The binder covers a mixed surface on small ribosomal subunit protein uS2: a helix near the start of the chain that bears both aliphatic and charged side chains, and an adjoining patch of strands and loops with exposed aromatic rings. The binder is a 67-residue minibinder of three helices. All structures and binding effects described here are inferred by computation, not observed.

Target sequence: MTQALPRVVTIRELLEAGAHFGHPTNRWNPKMKPYIFTARNGIHIIDLQKTVTGLSRAYQFITELTARGEKVLFVGTKKQAQEAVMEEAVRSGQFYINQRWLGGTLTNFATIKRRLKLLSDLEEQRDRGDFARLTKAEAAKLEEKIVRLNRVFAGLKGMDRLPGAVFIIDPRKEELAVREAVKEGIPIVAMVDTNCDPDPIDYVIPCNDDAIRGIRLMAGKIADAAIEGTRRREMSQE

Starting binder sequence: MTLAEEFYRLAKEFKELLEPLDHEAEAYIRVVEFLRKDLEEFEGKSEKEQKTIVEYYQYLIDLIKKQ

Folding the sequences together gives this model.
Amino acid sequence: MTQALPRVVTIRELLEAGAHFGHPTNRWNPKMKPYIFTARNGIHIIDLQKTVTGLSRAYQFITELTARGEKVLFVGTKKQAQEAVMEEAVRSGQFYINQRWLGGTLTNFATIKRRLKLLSDLEEQRDRGDFARLTKAEAAKLEEKIVRLNRVFAGLKGMDRLPGAVFIIDPRKEELAVREAVKEGIPIVAMVDTNCDPDPIDYVIPCNDDAIRGIRLMAGKIADAAIEGTRRREMSQE
Amino acid sequence: MTLAEEFYRLAKEFKELLEPLDHEAEAYIRVVEFLRKDLEEFEGKSEKEQKTIVEYYQYLIDLIKKQ
């Protein structure tokens, strides 16, 4: 590859977001050693040069992926990630899971599609007034089911095939999502802190995964890449 | 130049390079506090630890300037 990697972030932005502060040294995964600059004051300091390079490679990959018409599934269920994951996926026209990863989401996608269809059918029935001919108890039960389905599946609405990539915040927290993506051969882009196993991750972005500003910075850049790829696809079709 | 002299020179330069950042950001405050603690404790640390601190700030400065 002779093309230069895109410059998508500055060292000052990373410092301001706290991206270099890892976890306590006694909680590290030794496989993260290539991404660690040093240990200071009982914590590992992440090598920000590796962060810049990792983010640039991920950005290029996501841009190319979405230019081919594929979608990204944003995954982050920790409280610090939930809002950014949803907002950035929505902003970029991508999918998200920010509440709870259900086993089988990727590896049993047929079941997920059936649940999405059920949710769509129930919402359509409610919106056209079909609940009016039910008892009050029956209607309340269906309304509760709609709420429960939306809590888990709202970010998957419109996903009729497996995503081309997953973007994961904290693969240790999201271990099941990582295992499913690997089993299905779906590329993984991830924010990988010093306590995570980088081996299953195809596009490692070594950085702090707890600070809200850092999470929003990274999710925003991945969303920007998806927007750029989508724009390229739209322009090439016209 | 002693390790202490080199560290104090790097600390001054690092502070100047951080000036444009959002001083209200939680991470900025943490970075500055990290530096303040290093300034306070540097001379009481072993030579090996002092070298690590010097390398850390030299590394960050070099990365910021390289951009």

In the starting complex, the binder's second helix lays Ala27 against target Ala17, and Arg30, Val31 and Phe34 against target Phe21. From the third helix, Tyr56 and Tyr59 meet target Phe37, while Leu63 and Ile64 cover target Ile11. Salt bridges join binder Asp22 to target Arg213 and binder Asp38 to target Arg40. Each mutant is compared with the parent, the best design up to that point, and every swap is in the binder.

The swap p.Gln67Glu likely makes the binder looser than the parent. This C-terminal residue keeps its hydrogen bond to the backbone of target Ile11 and its contact with target Thr10, but no longer packs against Ile11. Binder Tyr56 and Tyr59 also lose packing, which may outweigh gains at binder Phe14 and Phe34.

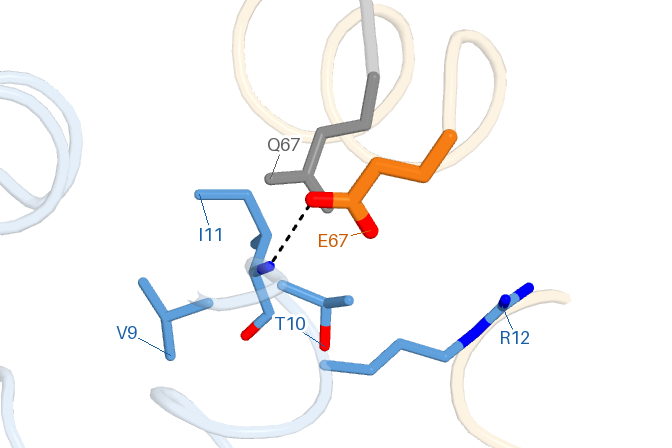
The p.Gln67Glu site, with the old side chain in gray, the new one in orange, and target Val9, Thr10, Ile11 and Arg12 in blue. Here and below, any dashes link polar atoms that lie close in one sampled model; the text counts only contacts that most of the models share.

When p.Ala27Asn and p.Tyr56Leu are introduced, the predicted complex is weaker. Asn27 hydrogen-bonds to the backbone of target Ala17 and reaches target Gly18, while Leu56 trades target Ile45 for Thr38. The salt bridge from binder Asp38 to target Arg40 disappears. Either added bulk at 27 or the missing ring at 56 could be responsible.

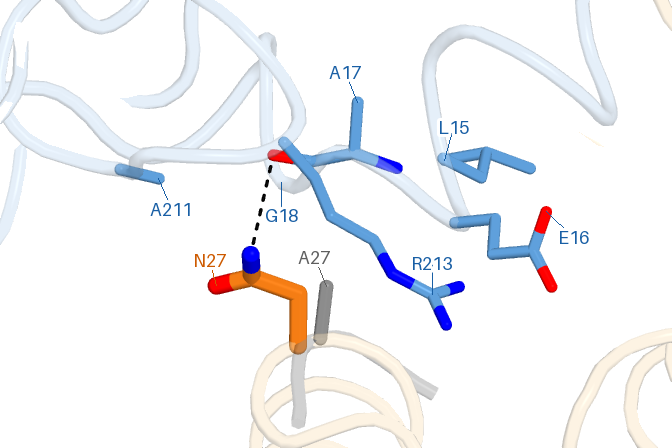
The p.Ala27Asn site beside target Glu16, Ala17 and Gly18.

Checked in silico, p.Phe34His with p.Lys66Gly looks like an even trade. The smaller, more polar His34 keeps target Phe21 but lets go of target Arg40 and Asn41. Gly66, at the end of the third helix, removes a side chain that only grazes target Gln49. The lost contacts appear to contribute little, and the parent is retained.

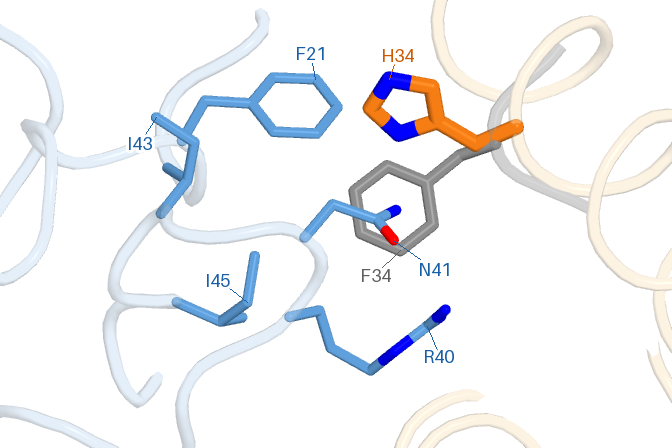
The p.Phe34His site among target Phe21, Arg40 and Asn41.

Against the target, the form with p.Phe14Leu and p.Gln67Glu is predicted to perform worse than the parent. Position 14, in the first helix, has no lasting target contact with either side chain. Glu67 here keeps the glutamine's contacts and adds a salt bridge to target Arg7, while binder Leu17 loses its backbone hydrogen bond to target Arg12. Both Glu67 mutants fall behind, suggesting that glutamate suits this site poorly even when it finds a charged partner.

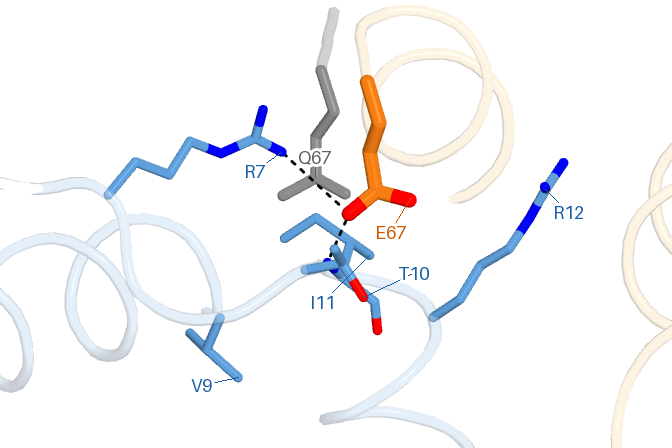
The p.Gln67Glu site with target Arg7, Thr10, Ile11 and Arg12.

If p.Ala25Asp and p.Arg30Trp are made together, computed binding drops sharply. The mutant cannot be placed reliably on the target, so its contacts are unknown. In the parent, loop residue Ala25 lies at the margin of target Glu16 and Arg213, and Arg30 rests on target Phe21. Repulsion between the new aspartate and Glu16 is plausible, as is crowding by the indole.

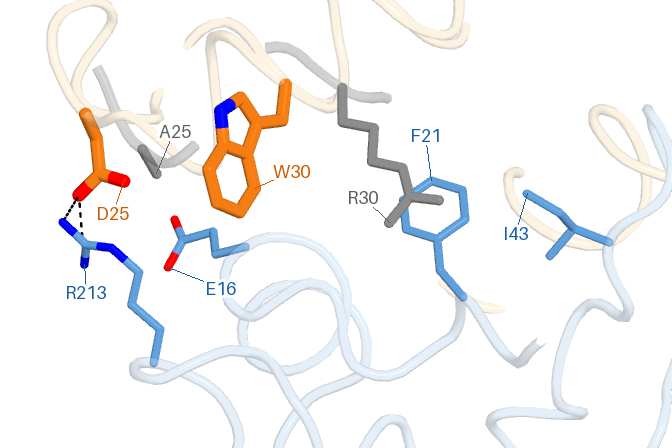
The p.Ala25Asp and p.Arg30Trp sites with target Glu16, Phe21, Ile43 and Arg213.

It would seem that p.Tyr59Phe with p.Leu63Lys leaves predicted affinity far lower. No dependable bound arrangement emerges. Phenylalanine lacks the hydroxyl with which Tyr59 can hydrogen-bond to target Asp47 and the backbone of target Leu48 and Gln49. Lysine puts a charge where Leu63 covers target Ile11 and Gln49. Burying that charge could be costly, though the pair does not separate the two effects.

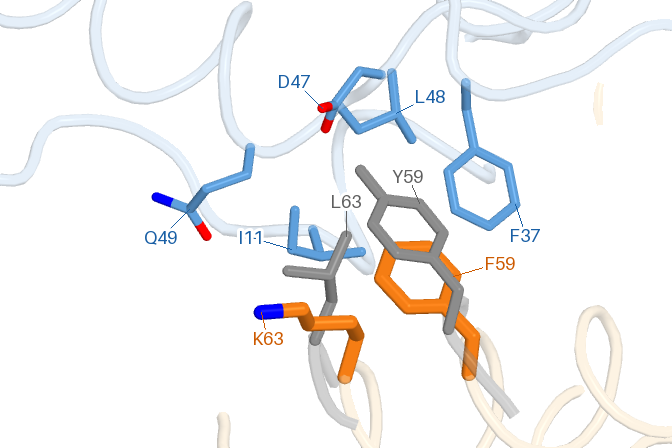
The p.Tyr59Phe and p.Leu63Lys sites with target Ile11, Phe37, Asp47 and Gln49.

Together, p.Tyr57Asn and p.Ile64Phe likely make a much looser binder. Its position on the target is too uncertain for contacts to be assigned. In the parent's third helix, Tyr57 only skims target Arg40, whereas Ile64 nestles against target Ile11, Arg12 and Leu15. A rigid ring may not fit there, and asparagine, a poor helix former, may also unsettle the binder.

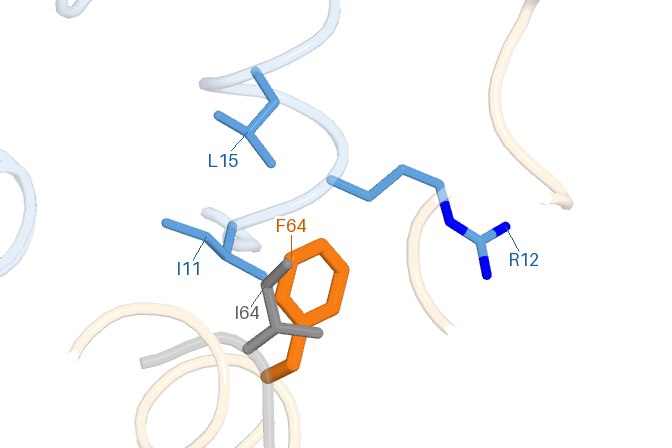
The p.Ile64Phe site facing target Ile11, Arg12 and Leu15.

When p.Ala27Gly is introduced, the modelled complex is much tighter. The contact of Ala27 with target Ala17 gives way to a hydrogen bond between the backbones of Gly27 and target Glu16, and binder Ala25 settles against that glutamate. Binder Leu17 and Ile64 lose their contacts with target Arg12. Removing the methyl group probably lets the main chains approach more closely, which would also fit the poorer showing of the Asn27 mutant. This mutant becomes the parent.

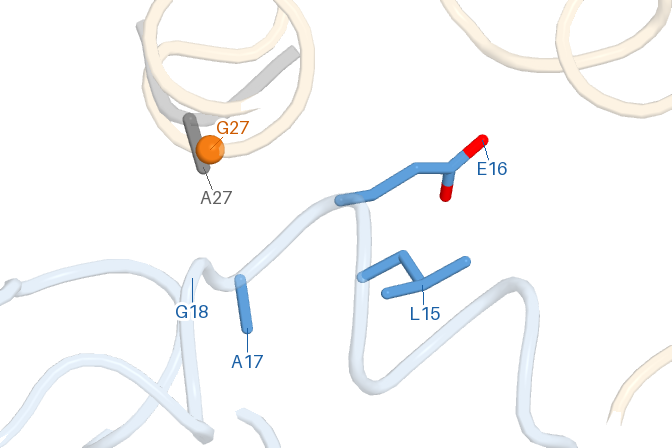
The p.Ala27Gly site beside target Leu15, Glu16, Ala17 and Gly18.

Assessed computationally, p.Glu55Arg with p.Gln67Asp looks like a slight upgrade. In the third helix, Arg55 lies against target Phe37, which Glu55 hardly reaches. Asp67 keeps the glutamine's contacts, forms salt bridges with target Arg7 and Arg12, and hydrogen-bonds to the Arg12 backbone. The backbone of binder Lys66 also bonds to target Arg7. Aspartate's shorter reach may position the charge better than glutamate does, although neither swap is tested alone. Both are carried forward.

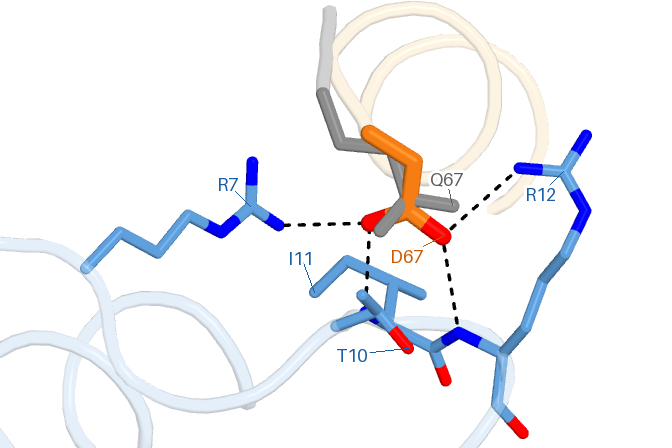
The p.Gln67Asp site with target Arg7, Thr10, Ile11 and Arg12.

The form with p.Ala25Trp and p.Tyr59Leu is expected to perform far worse against the target than the parent. Trp25 touches target Arg213 but no longer Glu16. Leu59 stays on target Phe37 without the tyrosine's hydrogen bonds. Binder Gly27 loses its backbone bond to target Glu16, and binder Asp22 loses its salt bridge to target Arg213 and sits near the like-charged Glu16. This pattern suggests that the bulky tryptophan displaces the loop.

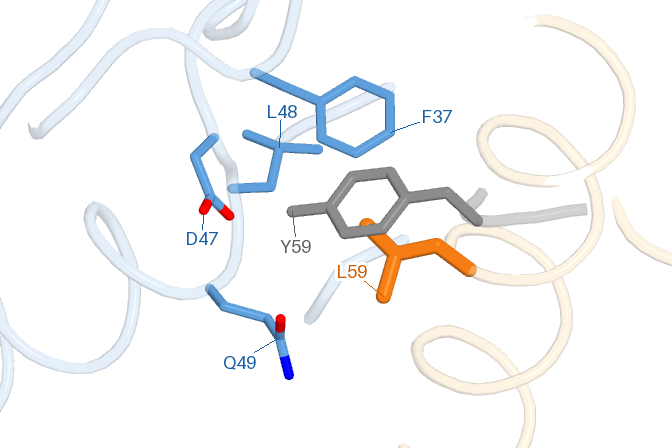
The p.Tyr59Leu site with target Phe37, Asp47, Leu48 and Gln49.

If p.Leu21Phe and p.Val31Leu are made, predicted binding goes up slightly. The binder's new Phe21, in the loop, keeps target Arg12 and Glu16 and adds Leu15. Leu31 extends from target Phe21 to target Leu15 and His20. Hydrogen bonds appear from the backbone of binder Pro20 to target Arg12 and from binder Tyr56 to target His20, while binder Asp67 loses its salt bridge to Arg12. The larger side chains may jointly fill space around target Leu15, and both pass into the parent.

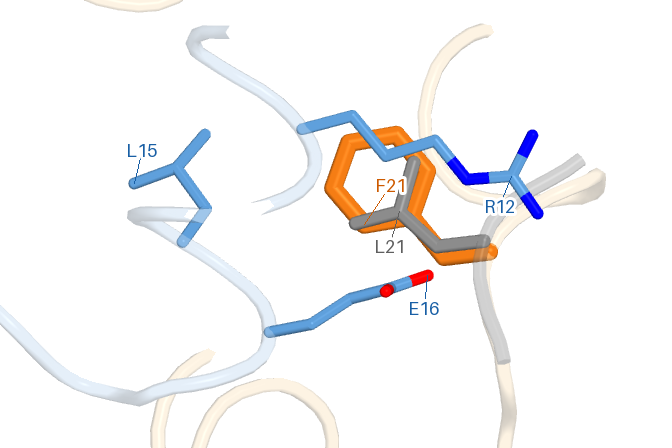
The p.Leu21Phe site against target Arg12, Leu15 and Glu16.

The swap p.Lys37Gln seems to leave computed affinity where it was. Lys37, in the second helix, merely brushes target Asn41, and Gln37 makes no persistent contact. A charge at this edge of the interface appears to matter little, and the swap is not kept.

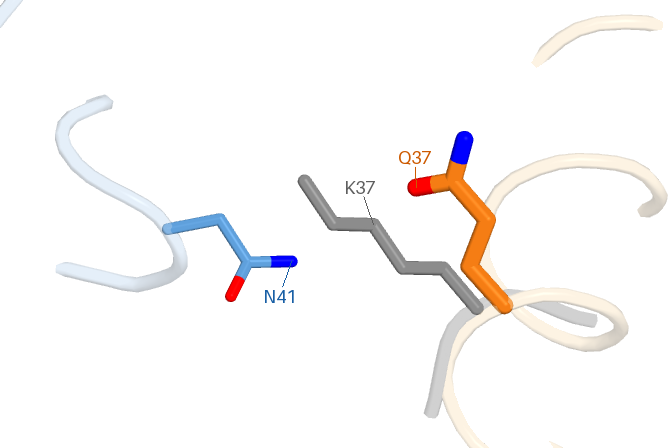
The p.Lys37Gln site near target Asn41.

Relative to the parent, p.Tyr59Val likely makes the binder neither tighter nor looser. Val59 retains the contact with target Phe37 and gives up the hydrogen bond to target Asp47, so that bond seems dispensable here. This points toward Lys63 and Trp25 as the liabilities in the earlier pairs involving position 59, although those had different parents and different replacements. Tyr59 stays.

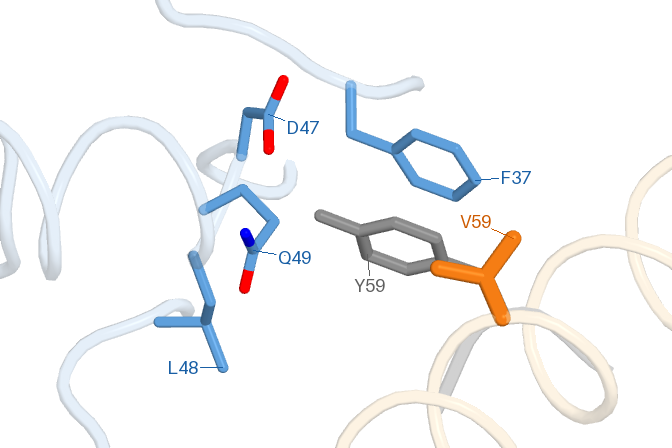
The p.Tyr59Val site with target Phe37, Asp47, Leu48 and Gln49.

When p.Phe34Glu is introduced, the predicted strength of the complex is about the same. The ring's packing against target Phe21, Arg40, Asn41 and Ile43 is replaced by a salt bridge to Arg40. The ion pair may offset the lost packing, or the position may simply contribute little, as the histidine mutant suggests. The parent is unchanged.

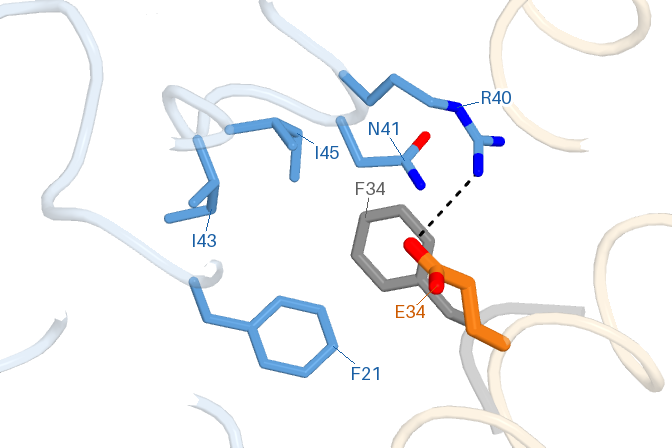
The p.Phe34Glu site among target Phe21, Arg40, Asn41 and Ile43.

Checked in silico, p.Arg30Tyr with p.Phe34Leu looks like neither an upgrade nor a downgrade. Tyr30 rests on target Phe21 as the arginine does, while Leu34 keeps only glancing contact with target Arg40 and Asn41. The target's ring apparently accepts either a long charged side chain or a phenol as its neighbour. Neither swap is adopted.

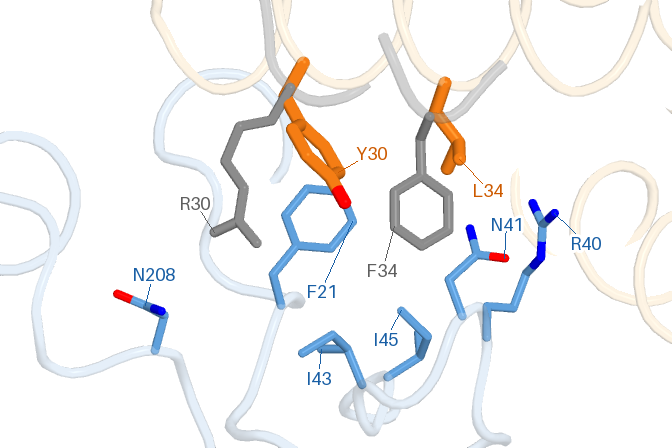
The p.Arg30Tyr and p.Phe34Leu sites with target Phe21, Arg40, Asn41 and Ile43.

Against the target, the p.Tyr28Ser form is modelled as performing on a par with the parent. Both side chains at this second-helix position sit at the fringe of target Leu15 and Glu16, so removing the ring probably sacrifices little buried surface. The parent keeps Tyr28.

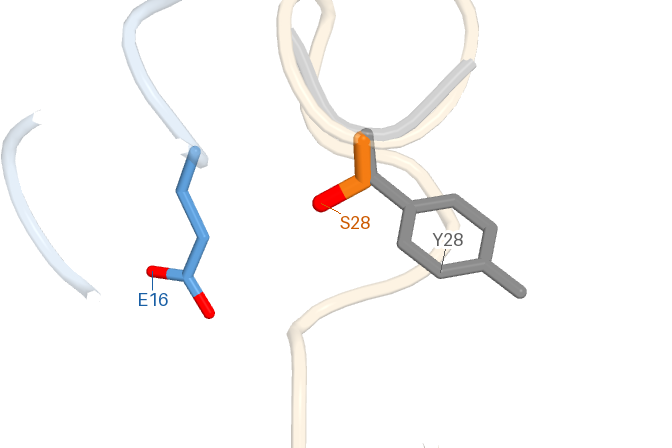
The p.Tyr28Ser site near target Glu16.

If p.Ile29Lys is made, expected binding stays put. Neither residue at this second-helix position engages the target consistently, which probably explains why a new charge is tolerated. The swap is set aside.

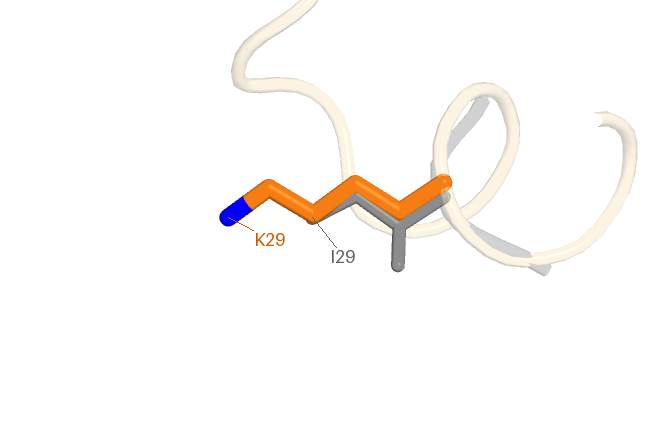
The p.Ile29Lys site, with no target residue near enough to be drawn.

It would seem that p.Glu24Gly with p.Phe34Glu leaves predicted affinity essentially unchanged. Loop position 24 has no stable target contact before or after. Glu34 again exchanges the ring's packing for a salt bridge to target Arg40, matching its behaviour as a single swap. The parent stands.

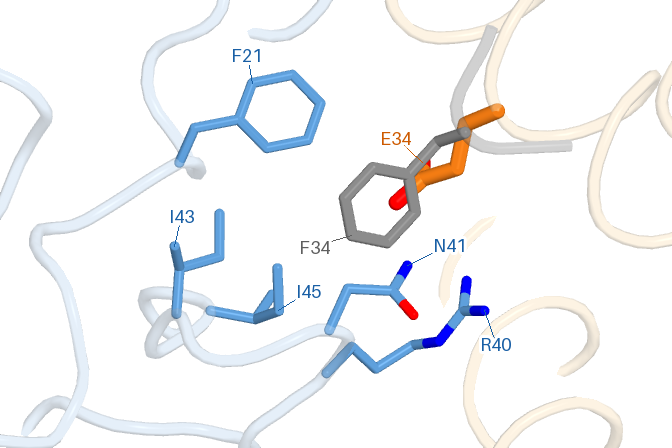
The p.Phe34Glu site with target Phe21, Arg40, Asn41 and Ile45.

The best design overall carries p.Leu21Phe, p.Ala27Gly, p.Val31Leu, p.Glu55Arg and p.Gln67Asp. It is predicted to bind far better than the starting design, and its interface is modelled with confidence.

Final binder sequence: MTLAEEFYRLAKEFKELLEPFDHEAEGYIRLVEFLRKDLEEFEGKSEKEQKTIVRYYQYLIDLIKKD

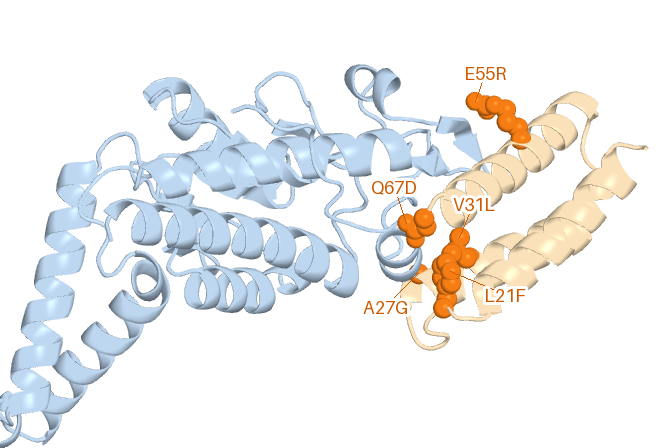
The whole final complex, with the target in pale blue, the binder in pale orange, and side chains that differ from the start as orange spheres.

The predictions favor, above all, a close fit to the target helix running from Ile11 to Ala17. Glycine at binder position 27, bonded backbone to backbone with target Glu16, gives the only large gain traced to a single swap. Nearby, the best design keeps a small Ala25 and pairs Asp22 with target Arg213. Larger hydrophobic residues at binder positions 21 and 31, covering target Leu15, are slightly favored as a pair. So are Arg55 on target Phe37 and Asp67 beside target Arg7 and the backbone of target Ile11 and Arg12.

The predictions also favor keeping aliphatic residues at binder positions 63 and 64, over target Ile11 and Leu15, and tyrosine at 56. They argue against glutamate at 67 and, on the evidence of paired swaps only, against aspartate or tryptophan at 25, asparagine at 27 or 57, tryptophan at 30, lysine at 63 and phenylalanine at 64. Binder position 34 accepts varied chemistry, 59 tolerates valine against target Phe37, and 24, 28, 29 and 37 appear indifferent to the swaps tried. The main thing to avoid is new bulk or charge at binder positions 25, 63 and 64, where the binder lies close against the target helix.